Editing a nanobody against a Ricinus communis TF-B3 domain protein

The target is a TF-B3 domain-containing protein from Ricinus communis: MQRHSCSKVPEAVVAANKVASLNPFFKVNIRSSHVEHGSLTVPVEFFRSYAKKSIENVTLQVARRQWTVKLLIYRSPHQGCFSAGWSSFAKENSIQVGDACIFELVNSETMLLKVS

The starting binder is a nanobody, numbered sequentially along its chain: QVQLVESGGGVVQTGDSLMLSCTVSGHTDSIIDAGWFRQTPRKQREFVAAISVDYGSTIYGNSVKGRFTVSRDNAKNMVYLRMNSLKPEDTAVYFCAVKVFGISLSENEKDYHYWGQGTQVTVSS

All structures and binding effects here come from computational predictions of the complex, and none has been measured.

Q: Is Ser30Asp, in the binder's CDR1, predicted to be a gain-of-affinity edit?

A: No, it reduces predicted affinity. Ser30 only grazes target Lys27, and although an aspartate might seem a natural partner for a lysine, the variant has no reliable docked position. A nearby opposite charge is apparently not enough. The starting design remains the template for further edits.

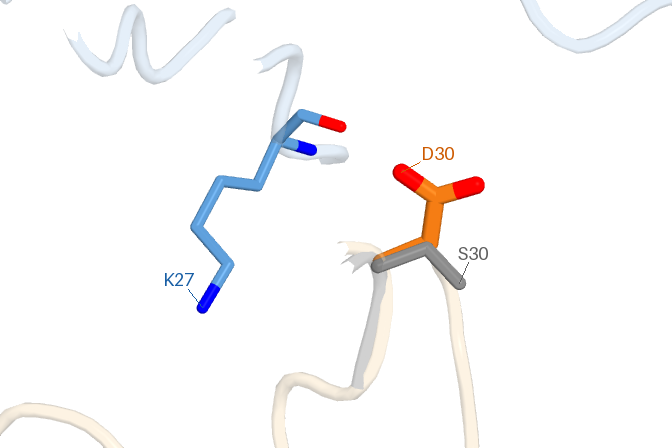
Ser30Asp near target Lys27, laid onto the template's pose, with the old side chain gray, the new one orange and target residues blue. Each close-up shows one of several predicted models, with close polar atoms joined by dashes; the discussion ignores those that don't recur across predictions.

Q: Is the Ile103Arg variant, edited in CDR3, expected to bind more poorly than the template?

A: No, it is a better predicted binder. Ile103 rests against Leu22 and Pro24 in a target loop. Arginine keeps both contacts and adds a hydrogen bond to the Leu22 backbone, while binder Tyr55 picks up a contact with target Ile102. A long, positively charged side chain seems to suit this loop, perhaps because its carbon stem can pack while its tip stays in polar surroundings. This variant becomes the template.

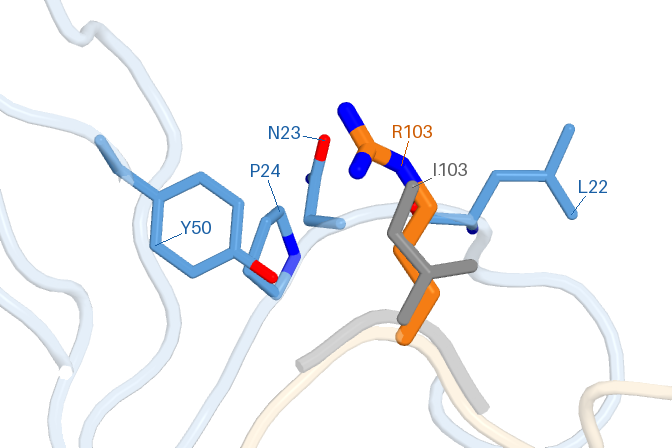
Ile103Arg with target Leu22, Asn23, Pro24 and Tyr50.

Q: Is the Gly102Leu variant, also in CDR3, predicted to be the better binder here?

A: No, it is predicted to be far worse. Binder Gly102 makes a backbone-to-backbone hydrogen bond with Phe25, on a target strand. With leucine, the model cannot place the nanobody with confidence. Glycine lets two backbones approach closely, and a side chain may get in the way.

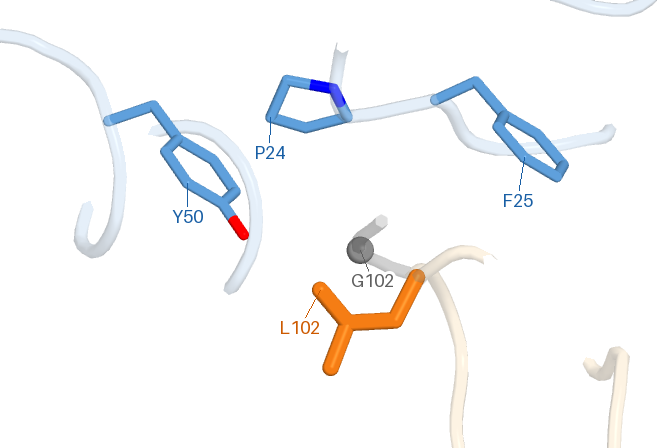
Gly102Leu with target Pro24, Phe25 and Tyr50.

Q: Does Gly102Gln raise the predicted affinity?

A: No, it lowers it sharply. Glutamine is polar and more flexible than leucine, yet the glycine's bond to target Phe25 again gives way to an uncertain docking. That suggests the trouble goes beyond leucine's greasiness or branching.

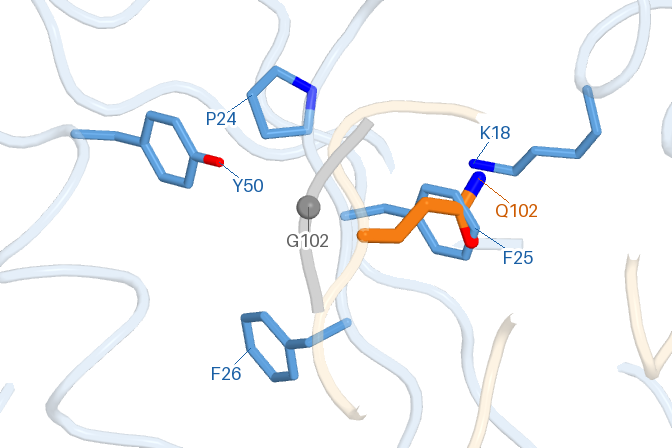
Gly102Gln laid onto the template's pose, with target Lys18, Pro24, Phe25, Phe26 and Tyr50.

Q: Is the Ser30Thr variant, in CDR1, a poorer predicted binder than the template?

A: Yes, a poorer one. Threonine keeps the hydroxyl, adds a methyl group and brushes target Lys27 as lightly as serine does. Elsewhere, binder Ile32 gains a contact with Lys27, and binder Tyr55 loses its contact with target Ile102. This exchange does not clearly explain the drop, though both threonine and aspartate are larger than serine, so room may be limited.

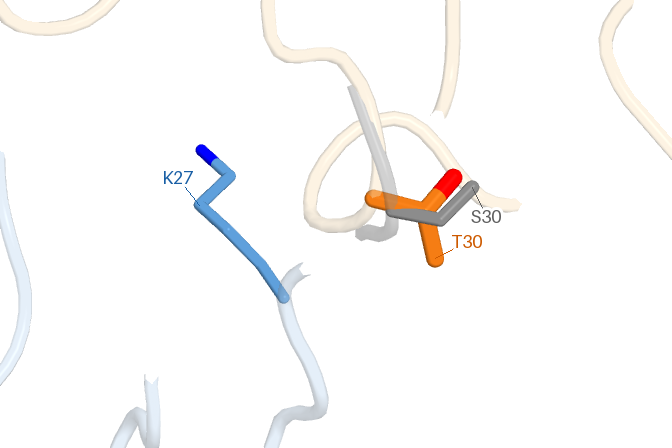
Ser30Thr with target Lys27.

Q: Is the Ile32Met variant, further along CDR1, predicted to be the better binder?

A: No, it is predicted to be much worse. Ile32 lies against the aromatic side chain of target Phe25. Methionine is also hydrophobic, but longer and unbranched, and no dependable complex emerges. The compact shape of isoleucine may matter as much as its chemistry.

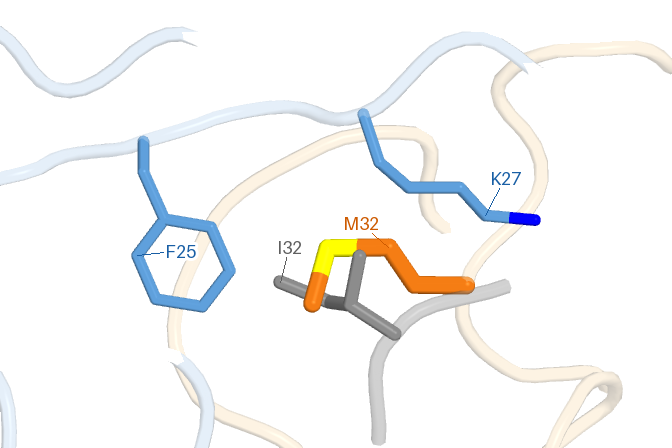
Ile32Met with target Phe25 and Lys27.

Q: Is Gly102Arg, in CDR3, a gain-of-affinity edit in the prediction?

A: No, predicted affinity falls steeply. The residue that helps at position 103 leaves the docking unresolved when it replaces the glycine bonded to target Phe25. Hydrophobic, polar and charged replacements all fare alike, pointing to a need for glycine's small size or backbone freedom.

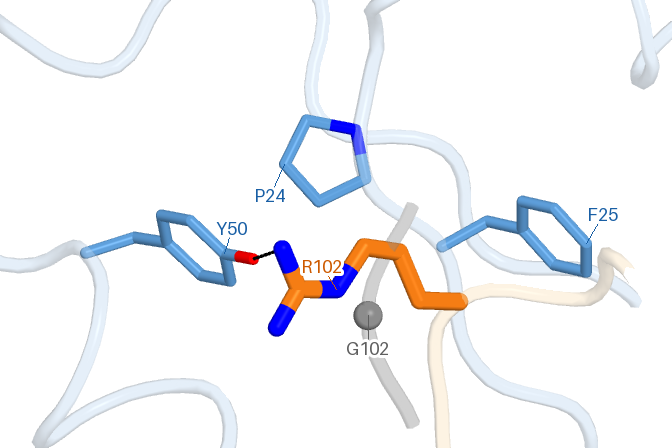
Gly102Arg with target Pro24, Phe25 and Tyr50.

Q: Is the Ile32Leu variant expected to be a poorer binder than the template?

A: Yes, a far poorer one in the model. Leucine has the same atoms as isoleucine, with the branch one carbon further from the backbone. Even so, a complex with Ile32 nestled against target Phe25 turns into one with no settled arrangement. Branching next to the backbone may shape that contact or steady CDR1.

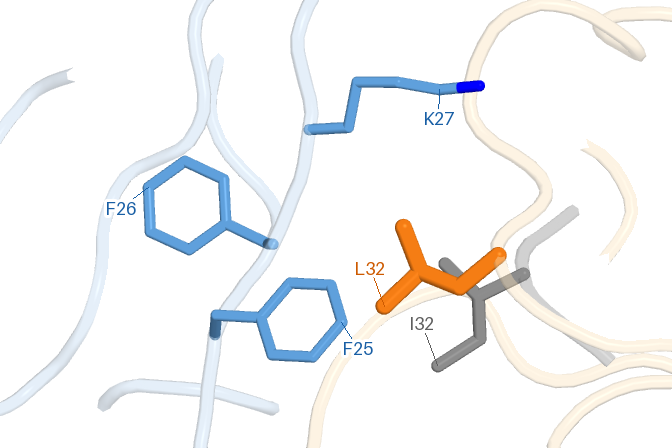
Ile32Leu with target Phe25, Phe26 and Lys27.

Q: Is the Phe101Val variant, in CDR3, predicted to bind better?

A: No, it is predicted to bind far worse. Phe101 touches target Phe26 on the strand, along with Glu45, Phe46 and Tyr50 in a helical region. The valine variant cannot be docked convincingly. This short side chain probably cannot span the largely aromatic patch that the ring covers.

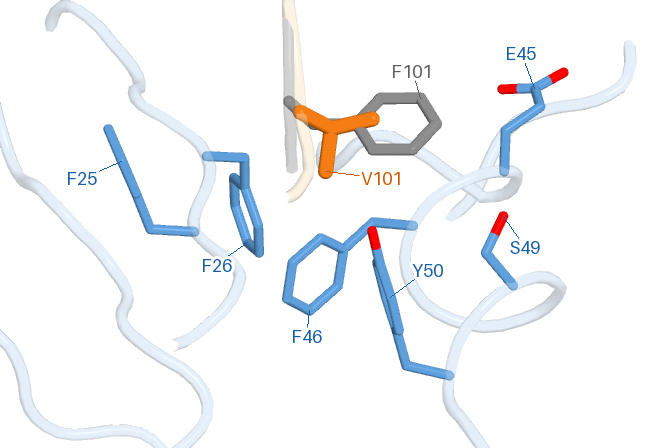
Phe101Val laid onto the template's pose, with target Phe25, Phe26, Glu45, Phe46, Ser49 and Tyr50.

Q: Does Ile32Tyr, in CDR1, bring a predicted gain in affinity?

A: No, it brings a large predicted loss. A tyrosine ring could in principle stack on target Phe25, where the isoleucine sits, but the model finds no trustworthy binding mode. Together with methionine and leucine, this suggests a site particular about shape.

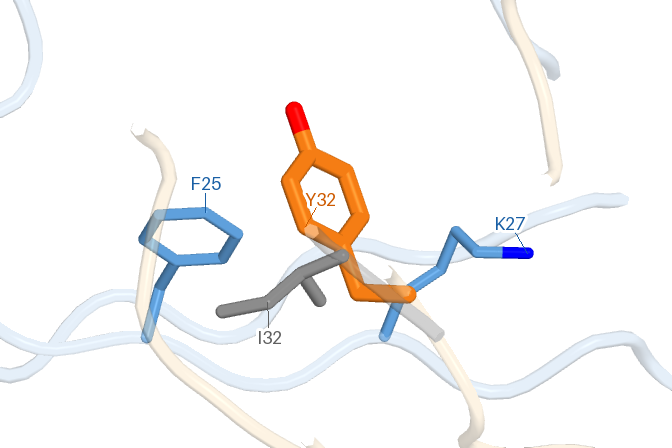
Ile32Tyr with target Phe25 and Lys27.

Q: Is the Ser30Ala variant, also in CDR1, modelled as a poorer binder than the template?

A: No, it is modelled as a better binder. Alanine drops the hydroxyl and keeps the same glancing contact with target Lys27, so the contacts do not explain the gain. Since aspartate and threonine both do worse than serine, a small, nonpolar residue may simply fit most easily. Ala30 joins Arg103 in the template.

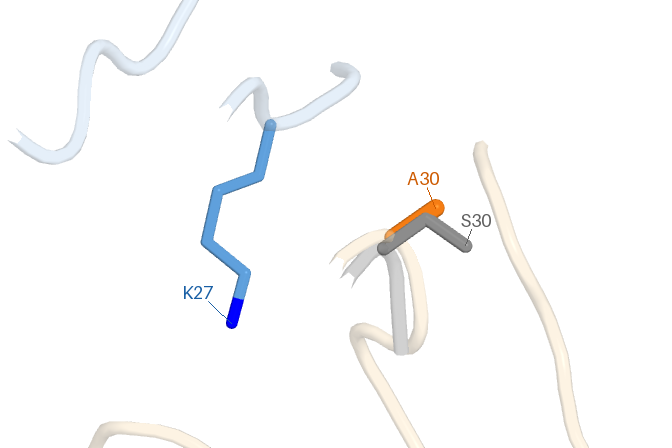
Ser30Ala with target Lys27.

Q: Is the Tyr55Arg variant, in CDR2, predicted to be the better binder here?

A: Yes, it is predicted to be better. Tyr55 lies against target Ala15 and Lys18, whereas arginine settles on the neighboring helix residue Val14. Its flexible stem may fit that small hydrophobic side chain better than a rigid ring can. No new salt bridge appears, so the charge has no evident role. Arg55 is carried into the template.

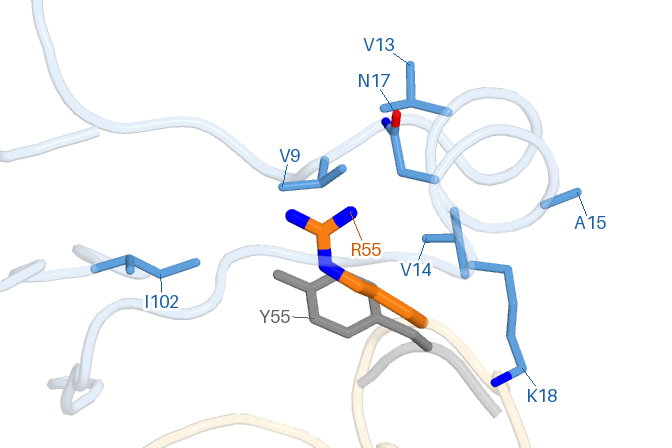
Tyr55Arg with target Val9, Val13, Val14, Ala15, Asn17, Lys18 and Ile102.

Q: Is Val100Ile, in CDR3, expected to be a gain-of-affinity edit?

A: No, predicted affinity is essentially unchanged. Both residues only skim target Phe26, so the extra carbon finds little to grip. The nanobody shifts on the target and its Arg103 stops packing against target Leu22, at no clear net cost. The template keeps Val100.

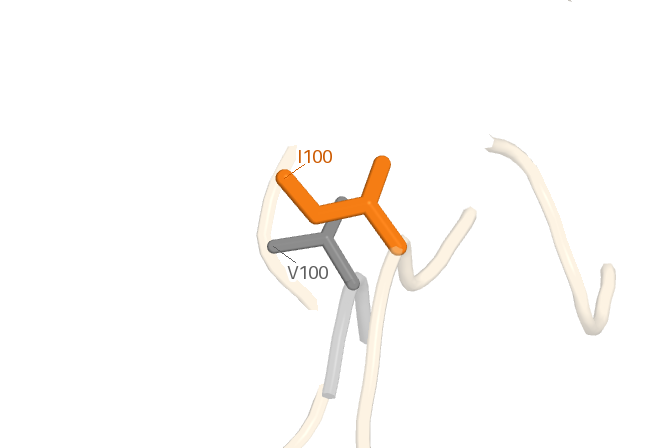
Val100Ile, with no target residue close enough to be drawn.

Q: Is the Phe101Leu variant a poorer predicted binder than the template?

A: Yes, a much poorer one. Leucine comes closer than valine to phenylalanine's size, yet it too leaves the nanobody's placement in doubt. The patch formed by target Phe26, Glu45, Phe46 and Tyr50 seems to need a broad, flat ring, which neither aliphatic residue supplies.

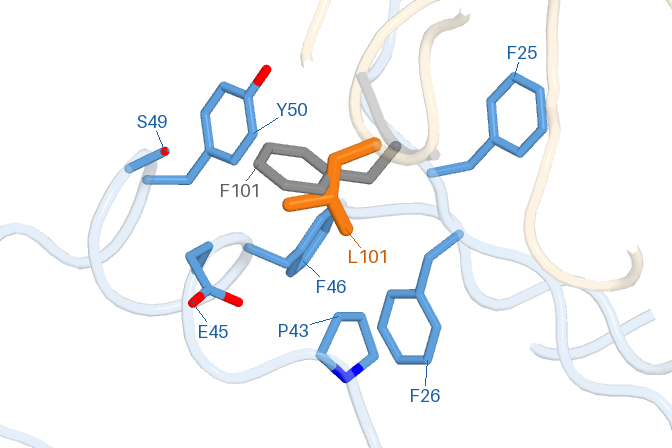
Phe101Leu laid onto the template's pose, with target Phe25, Phe26, Pro43, Glu45, Phe46, Ser49 and Tyr50.

Q: Is the Arg103Phe variant, in CDR3, predicted to be the better binder?

A: No, it is predicted to be worse. Phenylalanine keeps the contacts with target Leu22 and Pro24 and extends them to Ser21, Asn23 and Tyr50, while binder Ser104 now meets target Phe25. However, the positive charge and the hydrogen bond to the Leu22 backbone are gone. Broader packing does not appear to make up for losing a charged tip, and Arg103 stays.

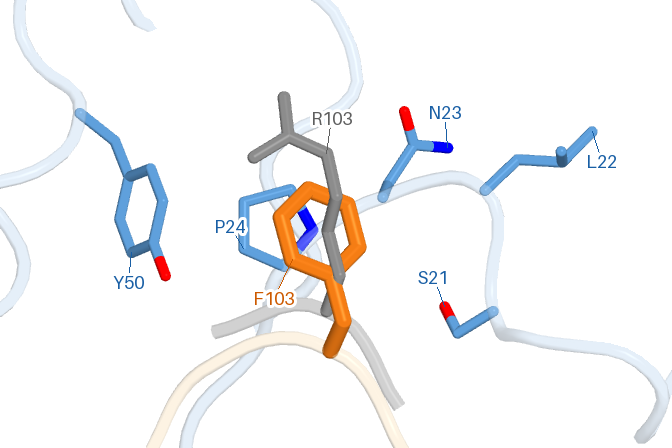
Arg103Phe with target Ser21, Leu22, Asn23, Pro24 and Tyr50.

Q: Does Ser57Asp, in CDR2, improve the predicted affinity?

A: No, it stays about the same. Ser57 is only just in reach of target Val14, and aspartate makes no lasting contact with the target. Binder Ser104 gains a contact with target Phe25, without clear benefit. Position 57 probably lies too far out on the rim for the added charge to matter, and the template is unchanged.

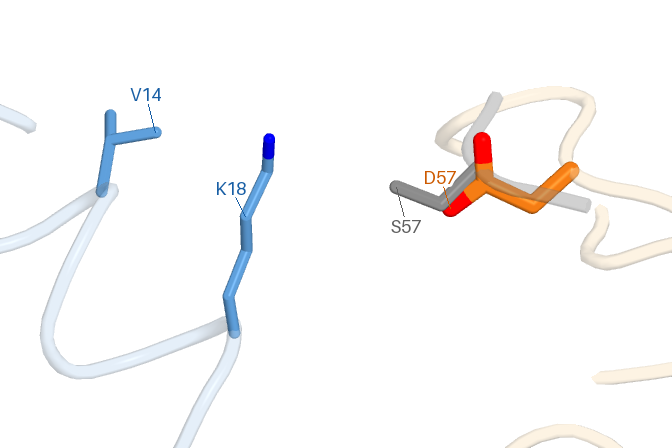
Ser57Asp with target Val14 and Lys18.

Q: Is the Ser57Gln variant expected to bind more poorly than the template?

A: No, it is an equivalent binder in the model. Despite its length, glutamine replaces serine's faint touch on target Val14 with no consistent contact. Binder Asp54 also loses its packing against target Lys27, with little apparent effect. This again suggests a peripheral position, and Ser57 stays.

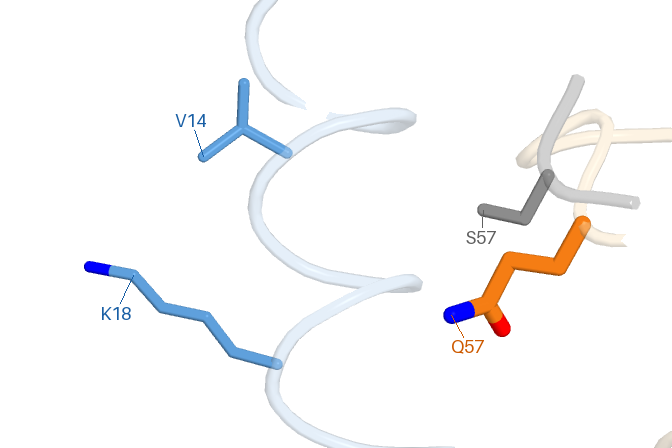
Ser57Gln with target Val14 and Lys18.

Q: Is the Arg103Lys variant, in CDR3, predicted to be the better binder here?

A: No, it is predicted to be comparable. Lysine still rests on target Pro24 but loses both the packing and the backbone hydrogen bond with Leu22, so that bond looks dispensable. Lysine and arginine share length and positive charge, which may be what sets them apart from isoleucine and phenylalanine. The template keeps arginine.

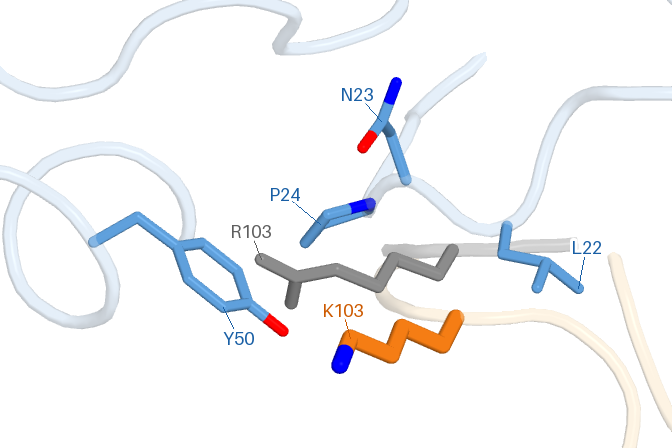
Arg103Lys with target Leu22, Asn23, Pro24 and Tyr50.

The best design overall carries Ser30Ala, Tyr55Arg and Ile103Arg. It is predicted to bind far better than the starting nanobody, though its modelled interface is only moderately confident.

Its sequence is: QVQLVESGGGVVQTGDSLMLSCTVSGHTDAIIDAGWFRQTPRKQREFVAAISVDRGSTIYGNSVKGRFTVSRDNAKNMVYLRMNSLKPEDTAVYFCAVKVFGRSLSENEKDYHYWGQGTQVTVSS

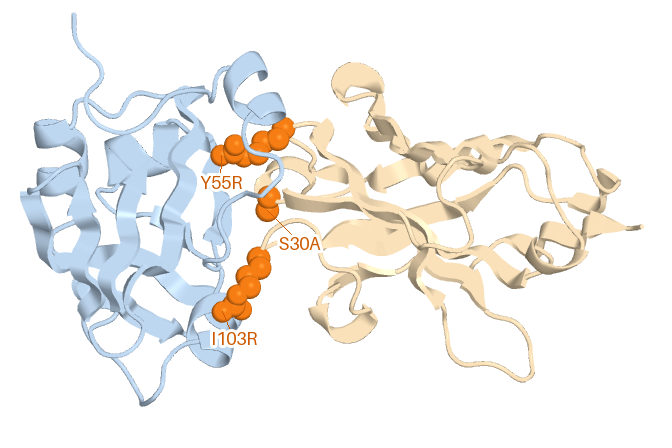
The whole final complex, with the target pale blue, the binder pale orange and the side chains that differ from the start as orange spheres.

The predictions favor a binder that fits closely around the target strand from Phe25 to Lys27. Three binder positions appear to carry that fit: an aromatic Phe101 against target Phe26, Glu45, Phe46 and Tyr50, Gly102 bonded to the backbone of target Phe25, and a beta-branched Ile32 against that same residue. Every replacement tried at these positions brings a large predicted loss, even conservative ones.

Polar contacts surround this core. Binder Asp29 forms a salt bridge with target Arg31 and touches Asn29, binder Asp54 pairs with target Lys27, and binder Ile31 makes a backbone hydrogen bond to Lys27. These binder residues are never edited, so their importance is untested.

The predicted gains lie around the core, with a small alanine at binder position 30, arginine at 55 against target Val14, and a long, positive side chain at 103 beside target Pro24. The edits at positions 57 and 100 make little difference. The predictions argue against disturbing the three core residues, enlarging position 30, or trading the charge at 103 for hydrophobic bulk, even when that bulk touches more of the target.